# Design review: a minibinder for a heterokaryon incompatibility domain-containing protein

The target is a heterokaryon incompatibility domain-containing protein from Sordariomycetes.

Target sequence: MRLVNALTYQIHEFLDHSVEDYAILSHTWDEEECTLRDMSGPDVELQKGYTKIKFCCEQAIADGLNWVWVDTCCIDKTSTAELSEAINSMFRWYSNAKVCYAYLADVIDKDEFASSRWFTRGWTLQELIAPKAIRFYSYDWNLLGSKAELKGVL

Starting binder: SKEAIERYRKLVRELFSVADKLHAGPSEEDNKRLNSILKQLDVVEDELSEQDIRDVKLEELREYFKYQ

Backbone model:
């Protein structure tokens, strides 16, 4: 399992049973995402998908966590074997995370929560139900609420 | 179609059921079932409009959260 160091943005590999506490990102993909290769390359901060990784890492540090998992940069999607293993492990990885940050890039406030593209495609049901703790963030990373607080808005 | 929507809803309910089992304890068999359901959901989602997908997900989440 690969994790991003939230202070250095460097990627480290761990055995699943030996991982430290980590935060995990739930997000919808855009046209350009920051990949595993991009994270080790020059000018990573110029990548279109960098902003959500920065938000996630800064929030993890604020929550006392040194490690973050993001599917776009923690999985080598050029390896068929690694991609298959990651898919089979995702429920466990979301379940074992200390907290899940759900980034709703198309949401300004709570009134727009149910309209988010986050609900229409991908494996967002797994990402919602597997974590024990989930917090939702607006497009500019303002806290919208936890799962319990957003039940009333649903 | 109505049949596709109801097949999707049933799969979502099955997903929640298997997830509750996995939270109670790790199981390789339950994890295989979960991943099978996720693949089936993906296939049915190709038959549905985005609005139908959103409506079913929100309806089923509202019911699921009442009992958490």
């Amino acid at each position: 399992m690969r994790l991003v160091n939230a202070l250095t943005y460097q990627i480290h590999e761990f055995l699943d049973h030996s991982v430290e506490d980590y935060a995990i990102l739930s997000h919808t993909w855009d046209e350009e995402e920051c990949t595993l290769r991009d994270m080790s390359g020059p000018d990573v901060e110029l990548q279109k998908g960098y902003t959500k990784i920065k938000f996630c890492c800064e929030q993890a540090i604020a929550d006392g966590l040194n490690w973050v998992w993001v599917d776009t940069c923690c999985i080598d999607k050029t390896s068929t074997a690694e991609l298959s293993e990651a898919i089979n492990s995702m429920f466990r990885w979301y379940s074992n995370a200390k907290v899940c940050y759900a980034y709703l890039a198309d949401v300004i406030d709570k009134d727009e929560f149910a309209s988010s593209r986050w609900f229409t495609r991908g494996w967002t049901l797994q990402e919602l139900i597997a974590p024990k703790a989930i917090r939702f963030y607006s497009y500019d990373w303002n806290l919208l609420g936890s799962k319990a607080e957003l039940k009333g808005v649903l | 179609s109505k049949e596709a929507i109801e097949r999707y809803r049933k799969l979502v309910r099955e997903l929640f059921s298997v997830a509750d089992k996995l939270h109670a304890g790790p199981s390789e068999e339950d994890n295989k079932r979960l991943n099978s359901i996720l693949k089936q959901l993906d296939v049915v989602e190709d038959e549905l409009s985005e609005q139908d997908i959103r409506d079913v997900k929100l309806e089923e989440l509202r019911e699921y959260f009442k009992y958490q």

All structures and binding outcomes here are computed predictions, not assay results.

## The Ile87 and Asn88 patch

The first step is N35V, in the binder's second helix, where Asn35 hydrogen-bonds to target Asn88. With N35V, predicted binding improves. The valine packs against target Ile87, suggesting that a nonpolar contact is worth more here than the hydrogen bond. This variant becomes the template, the best design so far and the base for further mutations.

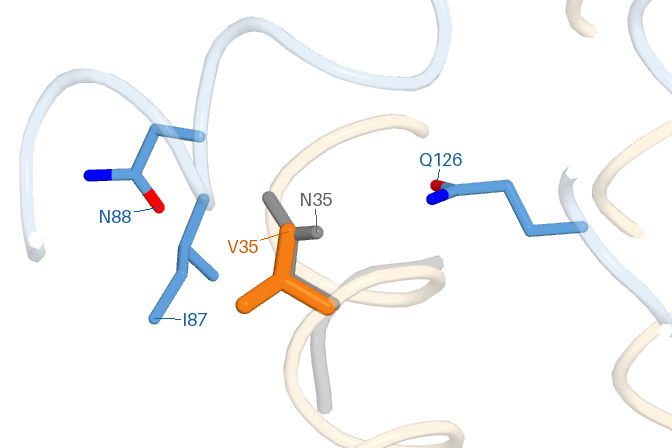
N35V beside target Ile87, Asn88 and Gln126, with the old side chain gray, the new one orange and target residues blue. Throughout, dashed lines are the polar contacts of just the one model drawn; some don't hold up in repeat predictions, and the text doesn't count them.

## Around Leu154 and Leu125

R62I replaces a third-helix arginine that lies against target Leu154 and hydrogen-bonds to its backbone. The variant underperforms the template in predicted binding. Isoleucine keeps the packing but cannot make the hydrogen bond, which may explain the loss. Arg62 stays.

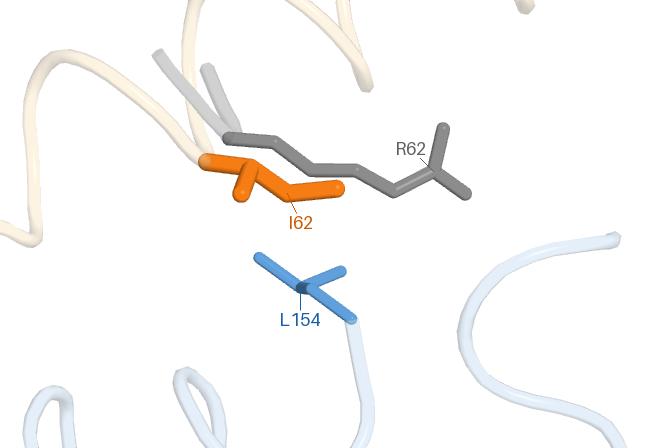
R62I beside target Leu154.

F16Y + I53V changes a first-helix phenylalanine touching target Leu125 and Ile129, and a third-helix isoleucine touching target Thr120. The pair is classed as affinity-reducing in the prediction and is dropped. Val53 still meets Thr120, and binder Lys57 gains a hydrogen bond to target Thr124, but binder Tyr16 and Leu61 both lose Leu125. Poorer coverage of that leucine is a plausible cause, though neither mutation is tested alone.

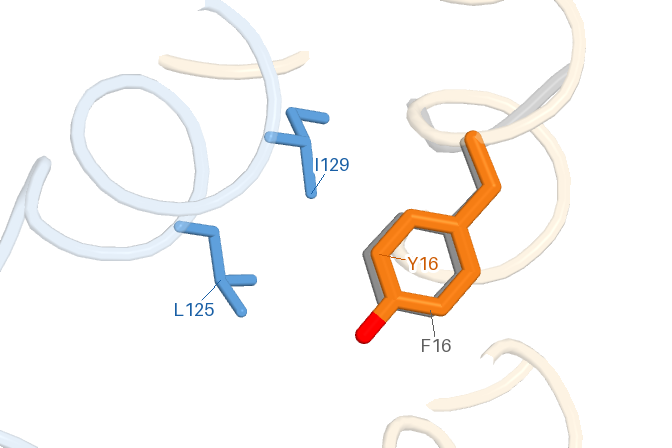
F16Y beside target Leu125 and Ile129.

## The Trp123 face and the surfaces on either side

V35I + L38W enlarges two second-helix residues: Val35, on target Ile87, and Leu38, on target Trp123 and Gln126. Should the pair be adopted, the target is expected to be held far more weakly, so the template stands. Both keep their partners, while Ile35 adds target Asn88 and Trp38 adds target Gly122. The extra contacts do not explain the drop, though crowding might.

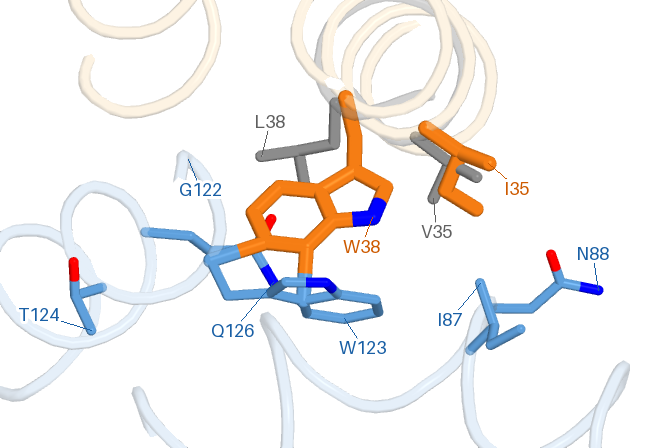
V35I + L38W among target Ile87, Asn88, Gly122, Trp123, Thr124 and Gln126.

L58V shortens a third-helix leucine resting on target Ala114 and Phe119. With L58V, modelled binding holds steady. Valine keeps Ala114 and trades Phe119 for target Leu154, while binder Lys57 loses a hydrogen bond to the target's Arg121 backbone. Gains and losses may cancel, and the mutation is not kept.

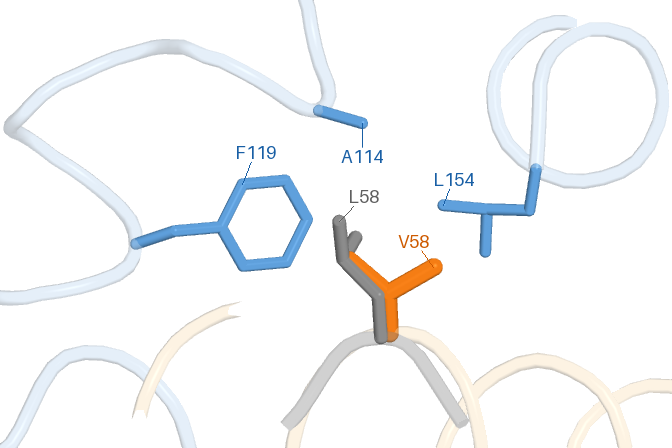
L58V beside target Ala114, Phe119 and Leu154.

L22A + L38Y alters first-helix Leu22, which touches target Phe91, and Leu38, against target Trp123 and Gln126. The variant's predicted binding falls far below the template's, and it is discarded. Both new residues retain those partners, so the contacts offer no explanation. This is the second large loss involving an aromatic at binder position 38, which hints at limited room, although each came with another mutation.

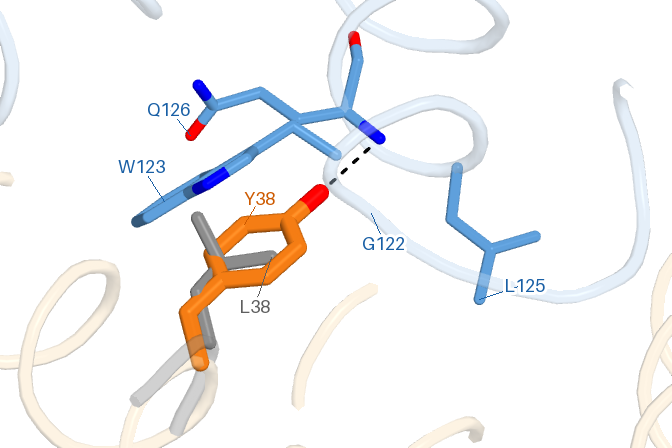
L38Y beside target Gly122, Trp123, Leu125 and Gln126.

## The Lys147 and Lys151 edge

Q68E changes the binder's C-terminal glutamine, which only grazes target Lys151. The prediction classes it as affinity-neutral. Glutamate forms a salt bridge with target Lys147, but the backbone of binder Phe65 loses its hydrogen bond to Lys151. A charge pair on a chain end probably adds little, and Gln68 remains.

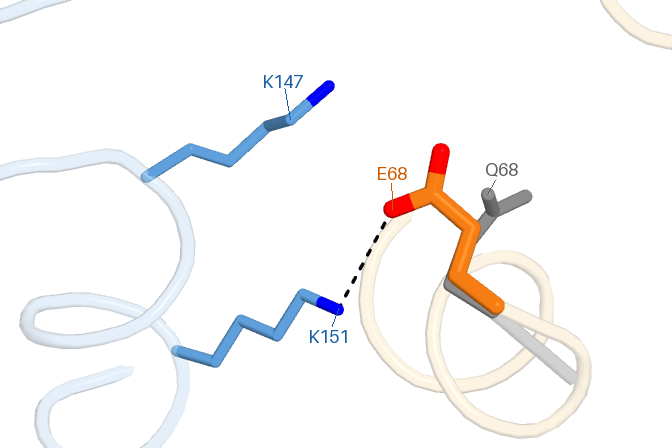
Q68E beside target Lys147 and Lys151.

K66F replaces a third-helix lysine with no lasting target contact. With this mutation adopted, the target would be held about equally tightly, by prediction. The ring just brushes target Lys151, apparently burying too little surface to matter, and is not carried forward.

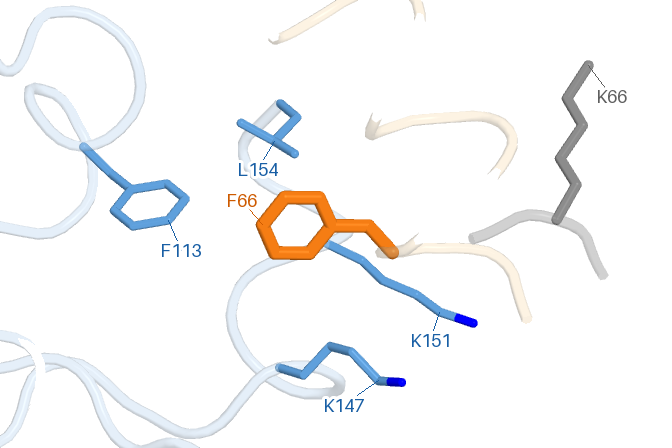
K66F near target Phe113, Lys147, Lys151 and Leu154, with the old binder laid onto the new pose.

## Ala114, Ser115 and the Phe91 patch

L41M + L58H combines second-helix Leu41, which has no steady partner, with Leu58, on target Ala114 and Phe119. With the pair, computed binding improves, and it becomes the template. His58 keeps both partners, reaches target Leu154 and hydrogen-bonds to the Ala114 backbone, while Met41 skims target Leu125.

Elsewhere, binder Leu61 gains Leu154, binder Phe65 trades target Leu128 and Lys147 for Leu150, and binder His23 loses its bond to the target's Ala130 backbone. Histidine's ability to pack and hydrogen-bond at once may help, but its share cannot be separated from methionine's.

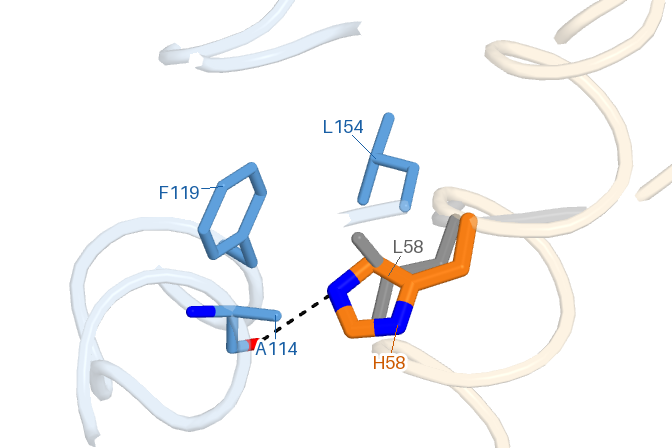
L58H beside target Ala114, Phe119 and Leu154.

L22I swaps the binder leucine on target Phe91 for its isomer. The variant parallels the template in predicted binding. Isoleucine still meets the ring, binder His23 regains its bond to target Ala130, and binder Phe65 loses its bond to target Lys151. Either aliphatic shape seems adequate, and Leu22 stays.

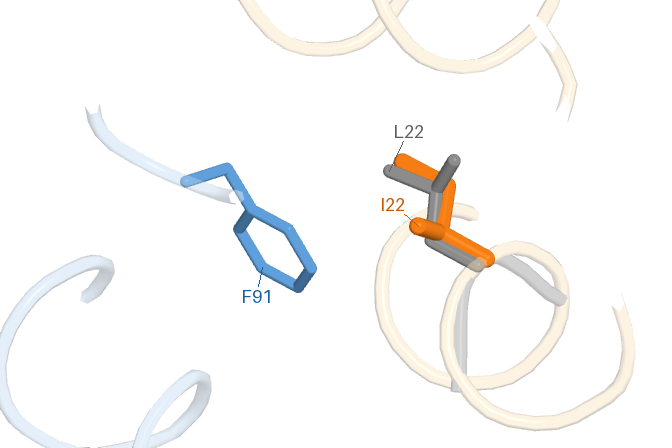
L22I beside target Phe91.

R54S trims a third-helix arginine that contacts target Ser115 and Thr120 and hydrogen-bonds to the Ser115 backbone. It is classed as affinity-neutral in the model and is not kept. Serine makes only glancing contact with target Ala114 and Phe119, so the arginine's interactions appear dispensable.

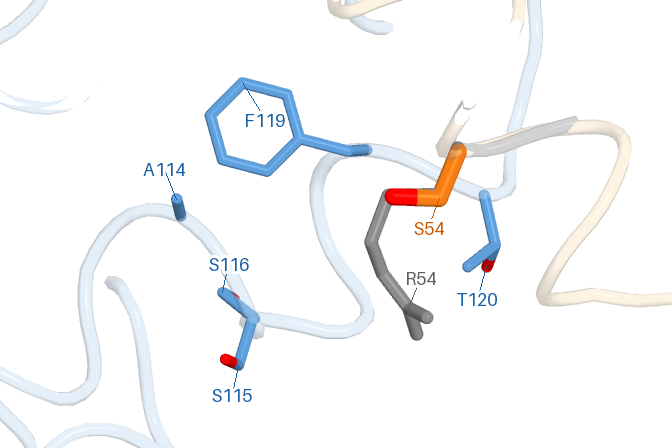
R54S near target Ala114, Ser115, Ser116, Phe119 and Thr120.

L22F + H23N changes two first-helix neighbors on target Phe91; His23 also touches target Ala130 and hydrogen-bonds to the target's Ile129 backbone. Should both be adopted, a weaker hold is predicted, so neither is. Phe22 stays on Phe91, but Asn23 has no stable contact. Losing the histidine is a likely cause, though the larger ring at 22 may contribute.

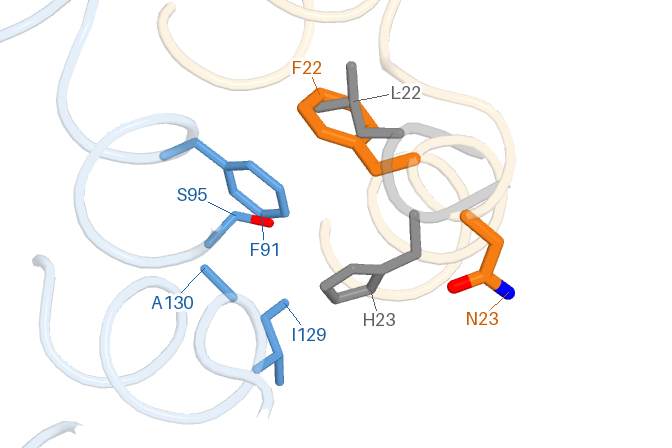
L22F + H23N beside target Phe91, Ser95, Ile129 and Ala130.

R54W returns to the binder arginine on target Ser115 and Thr120. With R54W, predicted binding weakens, and Arg54 stays. Tryptophan keeps Thr120 and both packs against and hydrogen-bonds to target Ala114, but binder Phe16 loses target Leu125 and binder Leu61 loses target Leu154. Since serine is tolerated, the rigid bulk probably matters more than the missing arginine.

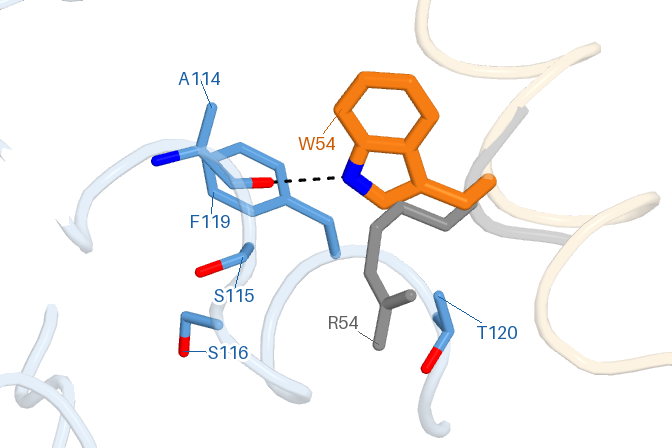
R54W near target Ala114, Ser115, Ser116, Phe119 and Thr120.

## Around Phe119, Thr120 and Leu125

K57Y replaces a third-helix lysine that lies along target Phe119 and Leu125 and hydrogen-bonds to the Phe119 backbone. The variant outperforms the template in predicted binding and takes its place. Tyrosine keeps both packing partners and hydrogen-bonds to target Thr124 and the Leu125 backbone. A ring tipped with a hydroxyl likely suits this nonpolar site better than a flexible, charged chain.

Binder Leu38 and Met41 also gain target Gly122, and binder Asp42 forms a salt bridge with target Arg121. Binder Leu61 loses Phe119, and binder Phe65 loses its bond to target Lys151.

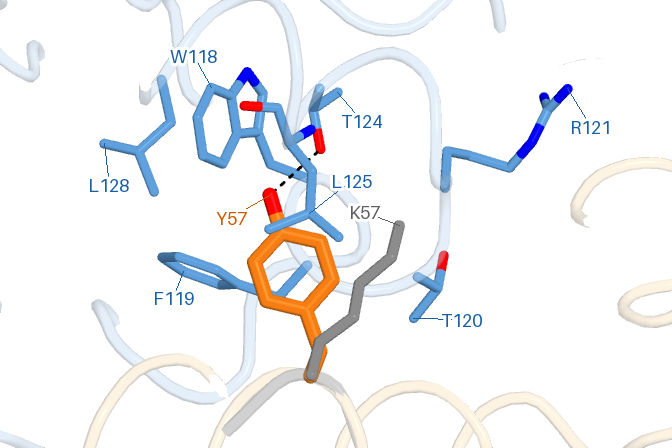
K57Y among target Trp118, Phe119, Thr120, Arg121, Thr124, Leu125 and Leu128.

L15I alters a first-helix leucine resting on target Leu125. Its predicted classification is affinity-neutral. Isoleucine touches Leu125 and target Ile129 only lightly, and binder His23 picks up Ile129 as binder Ala19 loses it. The packing seems merely redistributed, and Leu15 remains.

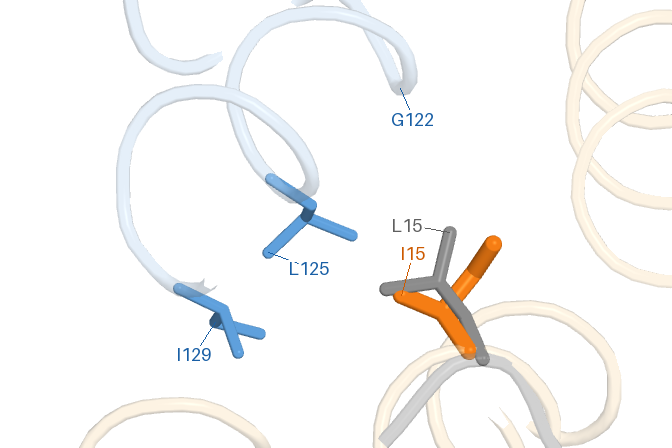
L15I beside target Gly122, Leu125 and Ile129.

E50D shortens a third-helix glutamate that touches target Thr120 and forms a salt bridge with target Arg117. Should E50D be adopted, the target is expected to be held about as tightly. Aspartate keeps Thr120 but loses the bridge, which therefore seems to contribute little. The template keeps Glu50.

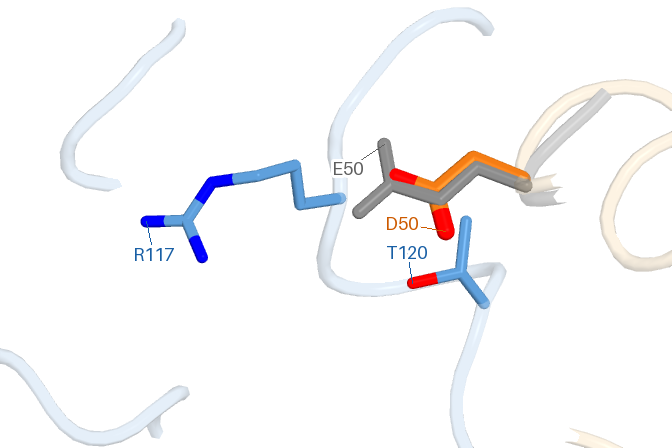
E50D beside target Arg117 and Thr120.

I53M changes the binder isoleucine on target Thr120. With I53M, computed binding holds steady. Methionine keeps that contact, while binder His58 loses target Phe119. The longer chain apparently finds nothing more to grip, and it is not kept.

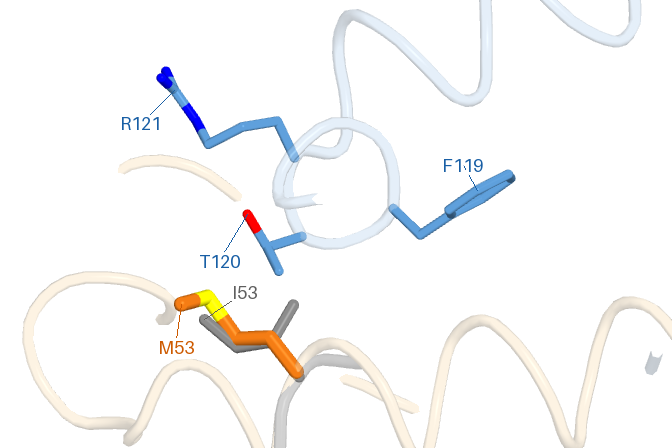
I53M beside target Phe119, Thr120 and Arg121.

## The assembled interface

The best design carries N35V + L41M + K57Y + L58H. Its predicted binding is far better than the starting binder's, with a confidently modelled interface.

Final binder: SKEAIERYRKLVRELFSVADKLHAGPSEEDNKRLVSILKQMDVVEDELSEQDIRDVYHEELREYFKYQ

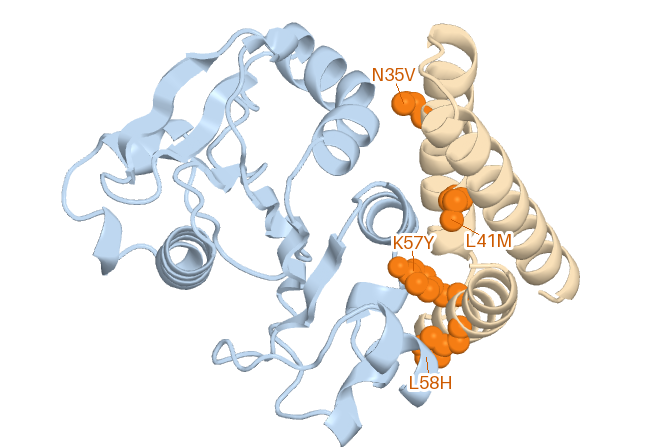
The whole final complex, with the target pale blue, the binder pale orange and side chains that differ from the start as orange spheres.

## What the target wants

The predictions favor broad nonpolar coverage. Binder Val12, Leu15, Phe16 and Ala19 cover target Leu125 and Ile129, while binder Ala19, Leu22, His23 and Leu34 surround target Phe91. Binder Leu61 and Phe65 extend that coverage to target Leu154. The gains traceable to single mutations are a compact nonpolar valine at binder position 35, on target Ile87, and tyrosine at 57, which packs and hydrogen-bonds beside target Phe119, Thr124 and Leu125.

They also favor side chains that hydrogen-bond to the target's backbone at binder positions 23, 58 and 62. The evidence for the two histidines comes from paired mutations, with His58 arriving alongside Met41, and the bond from Arg62 is absent in the final model.

Avoid tryptophan at binder position 54 and isoleucine at 62. Treat aromatics at 38, tyrosine at 16 and asparagine at 23 as suspect, since each appears only in pairs predicted to bind worse. The conservative swaps tried at 15, 22, 50 and 53, serine at 54 and the C-terminal mutations at 66 and 68 make little predicted difference.